User: The target is a nucleotidyltransferase family protein from Zavarzinia.

Target sequence: MTAYRPQYLEALALIARAASATVKAGGAAPILVGGAAVEFFTGGAITSGDFDLWTGADDLIRRNLLAVGFKDEDRQGRLVRGFYHPDLDMGVELVSGHLFDGRCDRARLVLARIGKDTIHLAPIEDLIADRMGQYNSSPQKVPAMLEQAAVLYLLADGLDDAYLHRRIHEDTAGDFGLPDLKDAAQELASKHERSRRHD

Starting nanobody, numbered sequentially like the target: EVQLVESGGGLVQAGGSLRLSCAASGRTFSLSFVGWFRQAPGKERTFVARISLSIDIDYYADSVKGRFTISRDNAKNTVYLQMNSLKPEDTAIYYCAAIGSSSYVGRYDYWGQGTQVTVSS

The predicted pose of the binder on its target:
Amino acid sequence: MTAYRPQYLEALALIARAASATVKAGGAAPILVGGAAVEFFTGGAITSGDFDLWTGADDLIRRNLLAVGFKDEDRQGRLVRGFYHPDLDMGVELVSGHLFDGRCDRARLVLARIGKDTIHLAPIEDLIADRMGQYNSSPQKVPAMLEQAAVLYLLADGLDDAYLHRRIHEDTAGDFGLPDLKDAAQELASKHERSRRHD
Amino acid sequence: EVQLVESGGGLVQAGGSLRLSCAASGRTFSLSFVGWFRQAPGKERTFVARISLSIDIDYYADSVKGRFTISRDNAKNTVYLQMNSLKPEDTAIYYCAAIGSSSYVGRYDYWGQGTQVTVSS
């Protein structure tokens, strides 16, 4: 059974509250990216470390994160843009620059409702492409990143195949595309179906 | 072991609203998420929205965000899709689907038969 970790859910709720307050104050919407976005879309089957928030409104989101109980990071050796929540033992890192090297189509951002609050997440296609890029750049081709991409693909009916293929191609320097992702997803789905039959 | 039945489809003019229902029966305690999907004529089935049955989390496809709202009533084992500001391109058969308590994420194990939504211009 897929289930989110309780501390992930609590942190996500506080982060969504901070993101909603930031937008209400006229700031740009923060965007959840990285492993915590993967954890969100996989229903908690893939767990992450800290939350990565892409932001263009550092002062507002900083104040709003402090307001919901995060503190400036002083434990993990990170500088300036990190926060932690002492009660949840969960961290937030603010990231900036070009979202996915400027390759993300921002019209494709996902909007999630968390209780009464909302937060934007990276498009699933961009999360998949990023994971495949990490897999491709790894000297040993450790399968975990490809498996995460495959899990995301199996969950996400309604992906734009042309966009997804282009993004994978871009992030893997042309080494992979949608057919490679489909092969990995099919193998994962077949493995899962065999396990269910023998249970 | 779980049955899903959609209702609430019909014909509506552009700009109008409809509410779809997905009633679940059987071993519903084993469900973690319910999603809405739609299939337009001649096209692949696409994601619309998903809701957790245990926590207050839901999310939406880009094409419907701001117009559609997914909600649940756990006491009635029912999930709703409120569709506002309907457009002709929303015309489709709408399916609900559920994710079971399986060890692997995101596979929709149970599907309804679908309900037709037609939006006239």

Reply: All structures and binding effects here are computed rather than measured, and they may be mistaken.

User: What does Y59->P + S101->K do to the nanobody?

Reply: Y59 in CDR2 rests against target F40, F41, V110 and A112, while S101 in CDR3 grazes target M1. The calculation strongly disfavors this mutant and finds no reliable placement for it. Proline removes a broad aromatic surface and constrains the backbone, a likely cost, though the lysine's share is unknown.

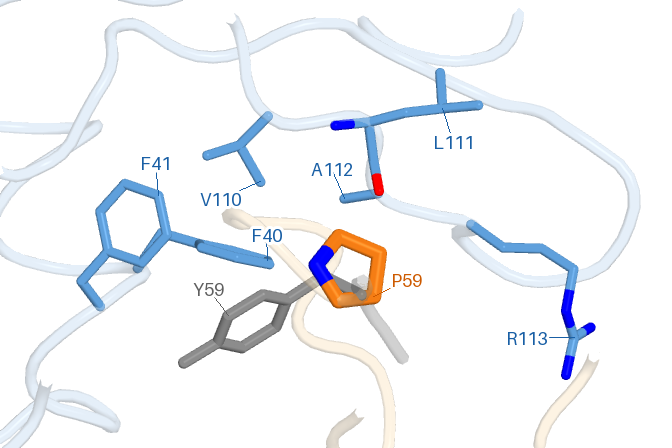
Y59->P is overlaid on the earlier pose near target F40, F41, V110 and A112, with the old side chain gray, the new one orange and target residues blue. Here and below, any dashes link polar atoms that lie close in one sampled model; some don't hold up in repeat predictions, and the text doesn't count them.

User: What about Y104->F?

Reply: Y104 in CDR3 lies against target L188 and H192. The mutant is much more likely to bind, by the model, and becomes the baseline. F104 keeps only the H192 contact, but binder S32 gains a hydrogen bond to the backbone of target T2, binder F33 reaches T2, and binder R45 forms a salt bridge with target D157. Dropping the hydroxyl may let the nanobody settle differently.

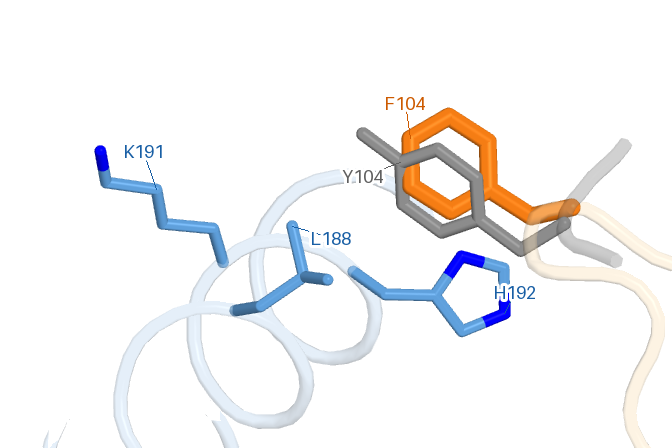
Y104->F is shown with target L188, K191 and H192.

User: On that baseline, how does R50->I + G106->K fare?

Reply: R50 in CDR2 hydrogen-bonds to target Y4 and the backbone of F40 and F41. G106 in CDR3 brushes target T2, A45 and L155. The pair is disfavored by the calculation. Neither new side chain holds a steady contact, the nanobody shifts, and its S32 loses the bond to target T2. Isoleucine cannot replace arginine's hydrogen bonds, which may be part of the cause.

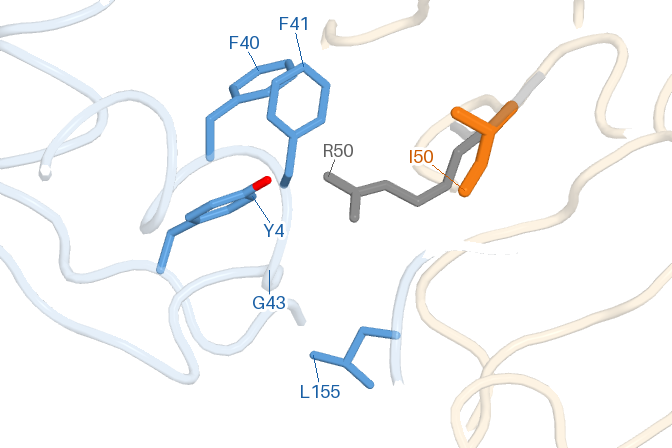
R50->I is shown with target Y4, F40, F41 and G43.

User: And D56->W + I57->V?

Reply: D56 in CDR2 makes a salt bridge with target R113 and a backbone hydrogen bond with G115. Its neighbor I57 sits against target F40 and I114. By the model, binding becomes far less likely, with no dependable pose. Losing the charge pair or trimming the hydrophobic side chain could each be responsible.

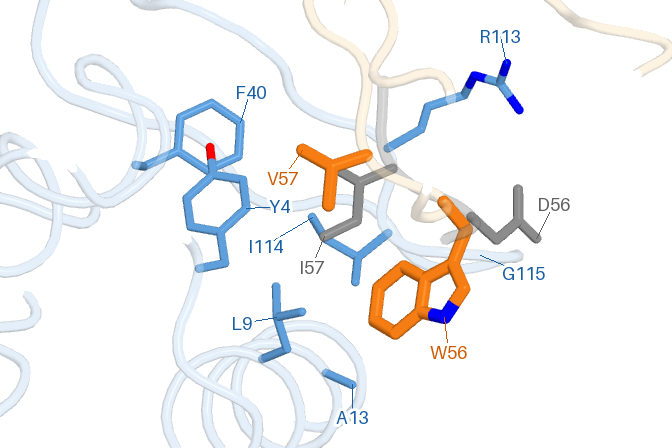
D56->W + I57->V is shown with target F40, R113, I114 and G115.

User: What happens with R50->E + Y59->W?

Reply: R50 bonds to target Y4, F40 and F41, and Y59 covers the target patch of F40, F41, V110 and A112. The mutant is heavily disfavored by the calculation, which cannot place it with confidence. Glutamate cannot donate hydrogen bonds to backbone carbonyls as arginine can, and tryptophan may be too bulky for the patch.

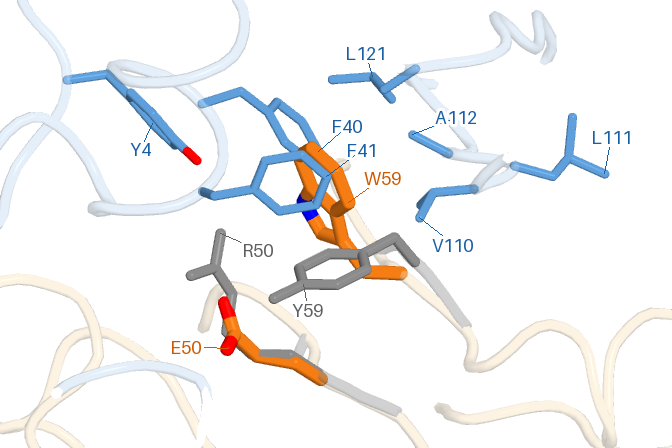
R50->E + Y59->W is overlaid on the earlier pose near target Y4, F40, F41 and V110.

User: How about I57->Q + R107->T?

Reply: I57 touches target F40 and I114, and R107 in CDR3 leans on target L154. This mutant is much less likely to bind, by the model, and its position is uncertain. A polar amide probably suits those hydrophobic neighbors poorly, while threonine may be too short to reach L154.

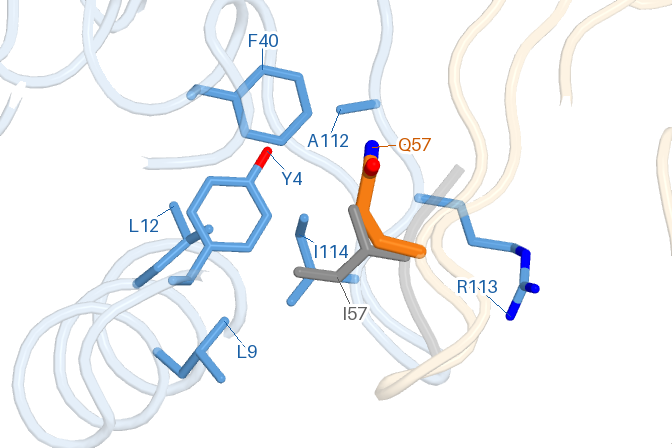
I57->Q is overlaid on the earlier pose near target Y4, F40 and I114.

User: What does S103->L + F104->G do?

Reply: In CDR3, S103 skims target T2 and F104 rests on target H192. The calculation disfavors the pair by a wide margin. L103 only grazes target M1 and H192, and G104 only grazes A45. Binder S32 and F33 lose target T2, and binder R50 loses its bond to Y4. Glycine may loosen the loop, but the leucine could also be at fault.

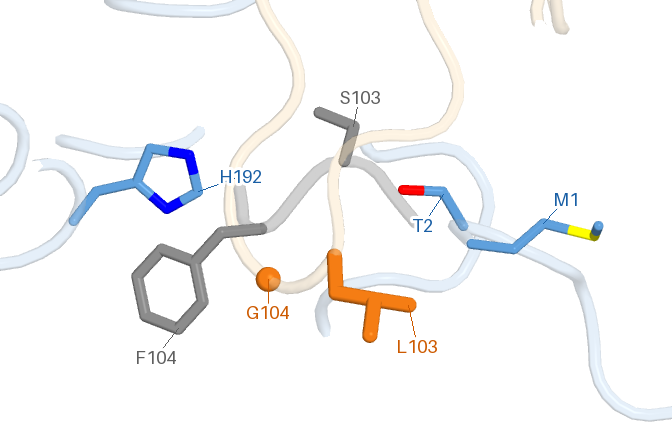
S103->L + F104->G is shown with target M1, T2 and H192.

User: And R50->L + S103->V?

Reply: R50 supplies hydrogen bonds to target Y4, F40 and F41, whereas S103 has just a light contact with target T2. The model rates binding far less likely and gives no trustworthy arrangement. Leucine would leave arginine's polar partners unmatched, a plausible cause that cannot be separated from the valine's effect.

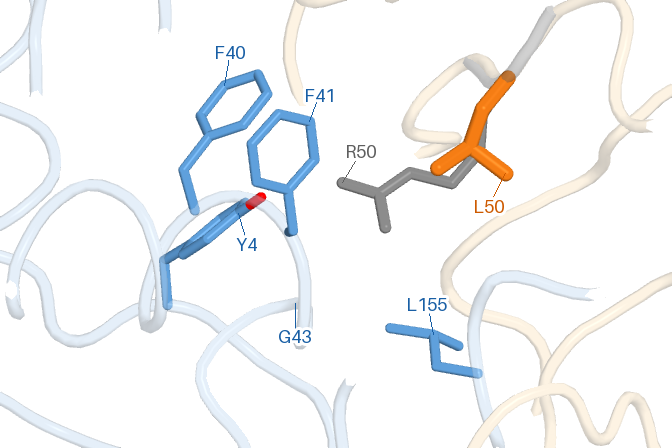
R50->L is overlaid on the earlier pose near target Y4, F40 and F41.

User: What about I57->V + F104->S?

Reply: I57 meets target F40 and I114, and F104 meets target H192. The combination is strongly disfavored by the calculation. V57 keeps both neighbors and S104 hydrogen-bonds to H192, yet binder F33 and I99 lose target T2, and binder D56 loses its salt bridge with R113. The smaller side chains may support the surrounding interface less well.

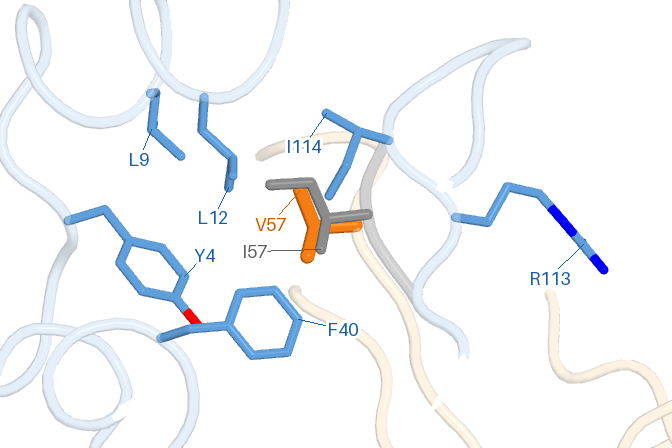
I57->V is shown with target F40, R113 and I114.

User: How does F33->W + D56->E compare?

Reply: F33 in CDR1 contacts target T2, Y4 and G43, and D56 pairs with target R113 and G115. By the model, the mutant is far less likely to bind. W33 retains only Y4, and E56 holds G115 but loses the salt bridge despite keeping its charge. Binder S32, R45 and R50 also lose polar contacts. Both new side chains may be too large for the existing geometry.

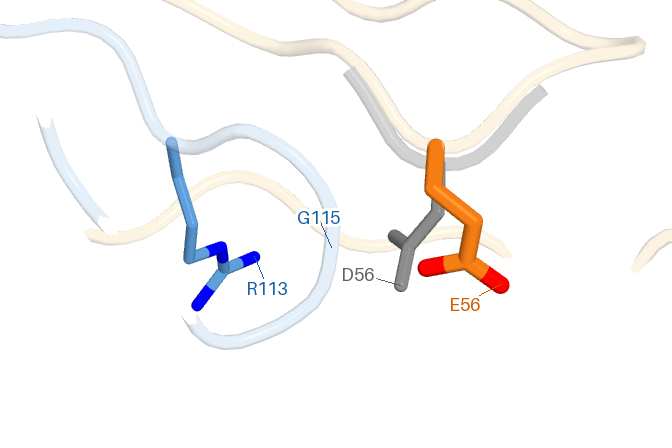
D56->E is shown with target R113 and G115.

User: What of Y59->L + R107->Y?

Reply: Y59 spreads over target F40, F41, V110 and A112, and R107 touches target L154. The calculation sharply disfavors this pair, leaving the pose unresolved. Leucine is hydrophobic but lacks tyrosine's flat ring, so shape may matter here, although the substitution at 107 could contribute.

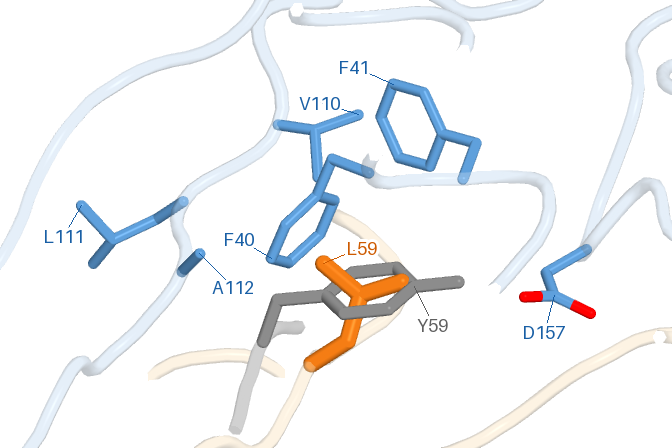
Y59->L is shown with target F40, F41, V110 and A112.

User: And I55->Y + I57->Y?

Reply: I55 in CDR2 nestles against target Y4 and L9, and I57 against target F40 and I114. Binding is much less likely, by the model, and no convincing pose emerges. The aromatic rings may crowd a surface that accommodates compact, branched side chains.

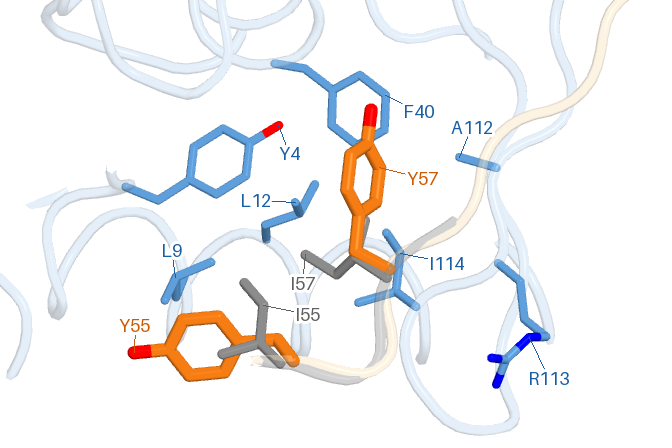
I55->Y + I57->Y is overlaid on the earlier pose near target Y4, L9, F40 and I114.

User: What does I57->V do alone?

Reply: It removes a methyl group's worth of bulk from the side chain touching target F40 and I114. The mutant is strongly disfavored by the calculation. Valine still reaches both, but binder S32 and F33 lose target T2, and binder R50 loses its bond to Y4. Isoleucine's extra bulk may set how the whole nanobody sits. This substitution could also account for the earlier pairs containing it, so their other substitutions remain hard to judge.

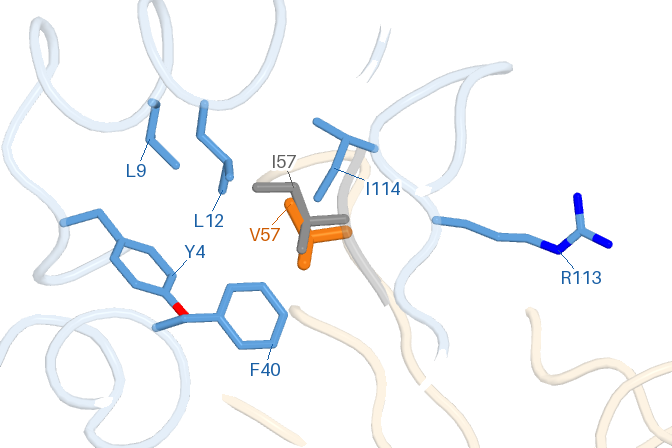
I57->V is shown with target Y4, F40 and I114.

User: How about F104->K + V105->I?

Reply: F104 rests on target H192, while V105 lightly touches target A45, V151, L154 and L155. The pair is favored by the calculation and becomes the baseline. K104 hydrogen-bonds to target S195, and I105 fits against V151, L188 and H192. Binder S103 gains backbone hydrogen bonds with target T2, and binder T46 reaches G158. Isoleucine may take over the hydrophobic role while lysine reaches a polar partner, but neither can be credited alone.

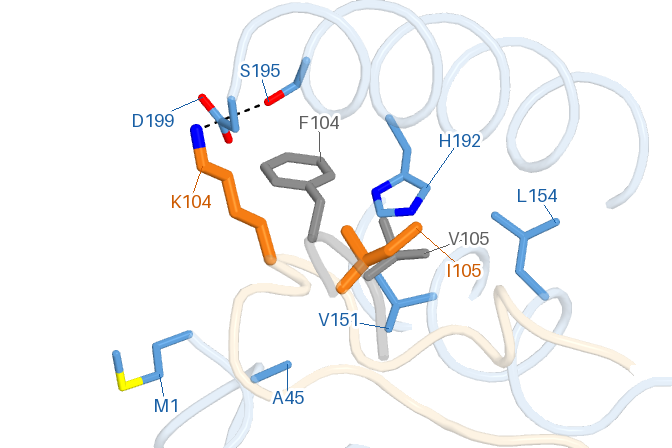
F104->K + V105->I is shown with target V151, H192 and S195.

User: From there, what does G100->A + S101->R do?

Reply: In CDR3, G100 brushes target T2, and S101 shares a backbone hydrogen bond with it. This mutant is more likely to bind, by the model, and is carried forward as the baseline. A100 still only brushes T2, while R101 keeps the bond and lies against target M1. Arginine's long side chain may add useful contact, and alanine may stiffen the loop, though their effects are not separated.

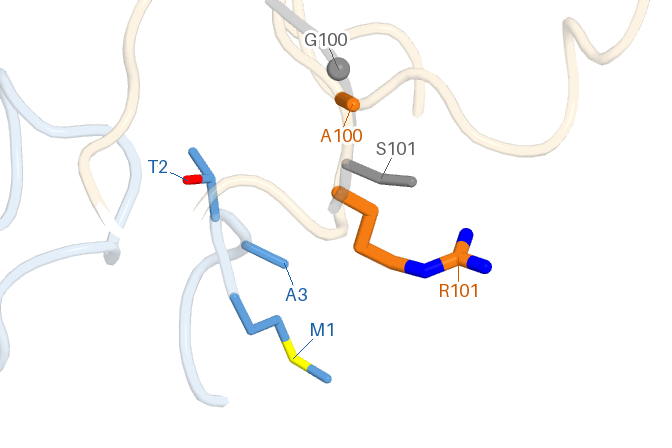
G100->A + S101->R is shown with target M1, T2 and A3.

User: And S32->T?

Reply: S32 in CDR1 hydrogen-bonds to the backbone of target T2. The calculation is essentially neutral on this mutant, so the baseline keeps serine. T32 makes the same bond, presumably because it retains a hydroxyl. Binder F47 gains a backbone hydrogen bond with target D157, without evident benefit.

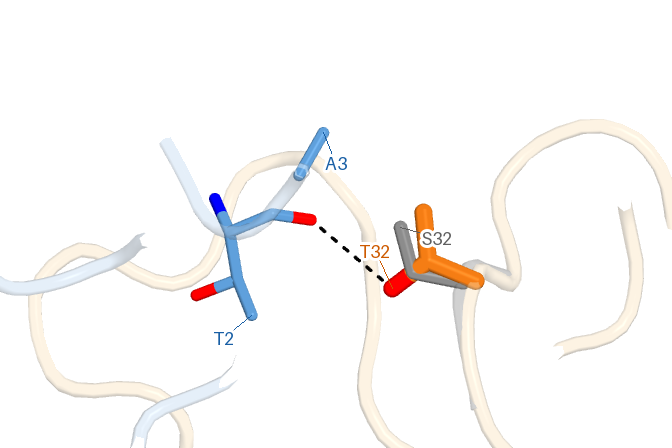
S32->T is shown with target T2 and A3.

User: What happens with R50->Y + D56->N?

Reply: R50 bonds to target Y4, F40 and F41, and D56 engages target R113 and G115. The model makes binding far less likely and settles on no reliable pose. Tyrosine probably cannot reproduce arginine's hydrogen bonds, and neutral asparagine cannot form the salt bridge. The baseline stands.

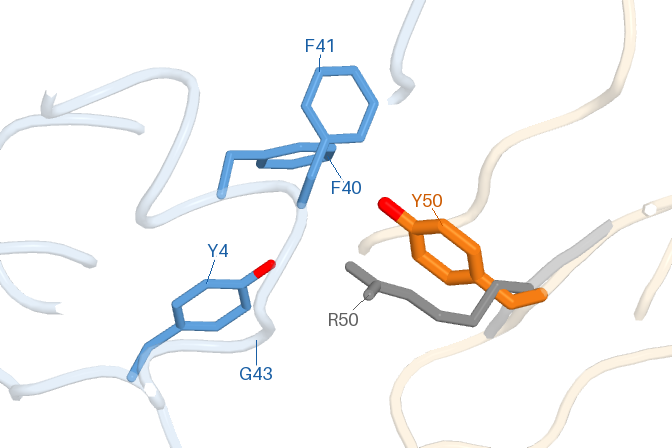
R50->Y is overlaid on the earlier pose near target Y4, F40, F41 and G43.

User: Which design is best overall?

Reply: The best carries G100->A + S101->R + Y104->K + V105->I relative to the start, all in CDR3. It is much more likely to bind, by the model, and its predicted interface is confident.

Its sequence: EVQLVESGGGLVQAGGSLRLSCAASGRTFSLSFVGWFRQAPGKERTFVARISLSIDIDYYADSVKGRFTISRDNAKNTVYLQMNSLKPEDTAIYYCAAIARSSKIGRYDYWGQGTQVTVSS

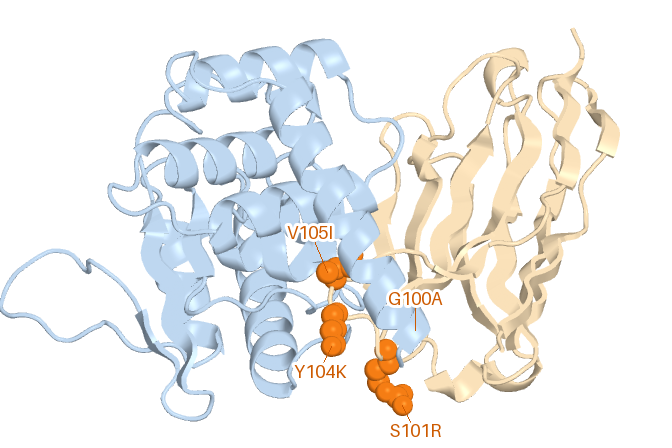
The final complex shows the target in pale blue, the binder in pale orange and the side chains that differ from the start as orange spheres.

User: What does this target want from a binder?

Reply: The predictions favor keeping the nanobody's CDR2 intact. That means R50 donating hydrogen bonds around target F40 and F41, D56 and D58 pairing with target R113, and I55, I57 and Y59 covering the hydrophobic surface of target Y4, L9, F40, F41, V110, A112 and I114. Only I57 has a substitution tested alone, and D58 is never varied.

They also favor holding the start of the target chain. A hydroxyl at binder 32 and the backbone of binder R101, S103 and G106 bond to target T2, with binder F33 alongside and R101 against target M1. Farther along CDR3, a branched hydrophobic residue at 105 suits target V151, L188 and H192. With that isoleucine present, 104 need not be aromatic, although lysine's bond to target S195 does not persist in the final design.

The calculation argues against shortening binder I57, even to valine. On the weaker evidence of paired substitutions, it also argues against replacing R50, D56 or Y59, enlarging F33 or I55, and putting glycine or serine at 104.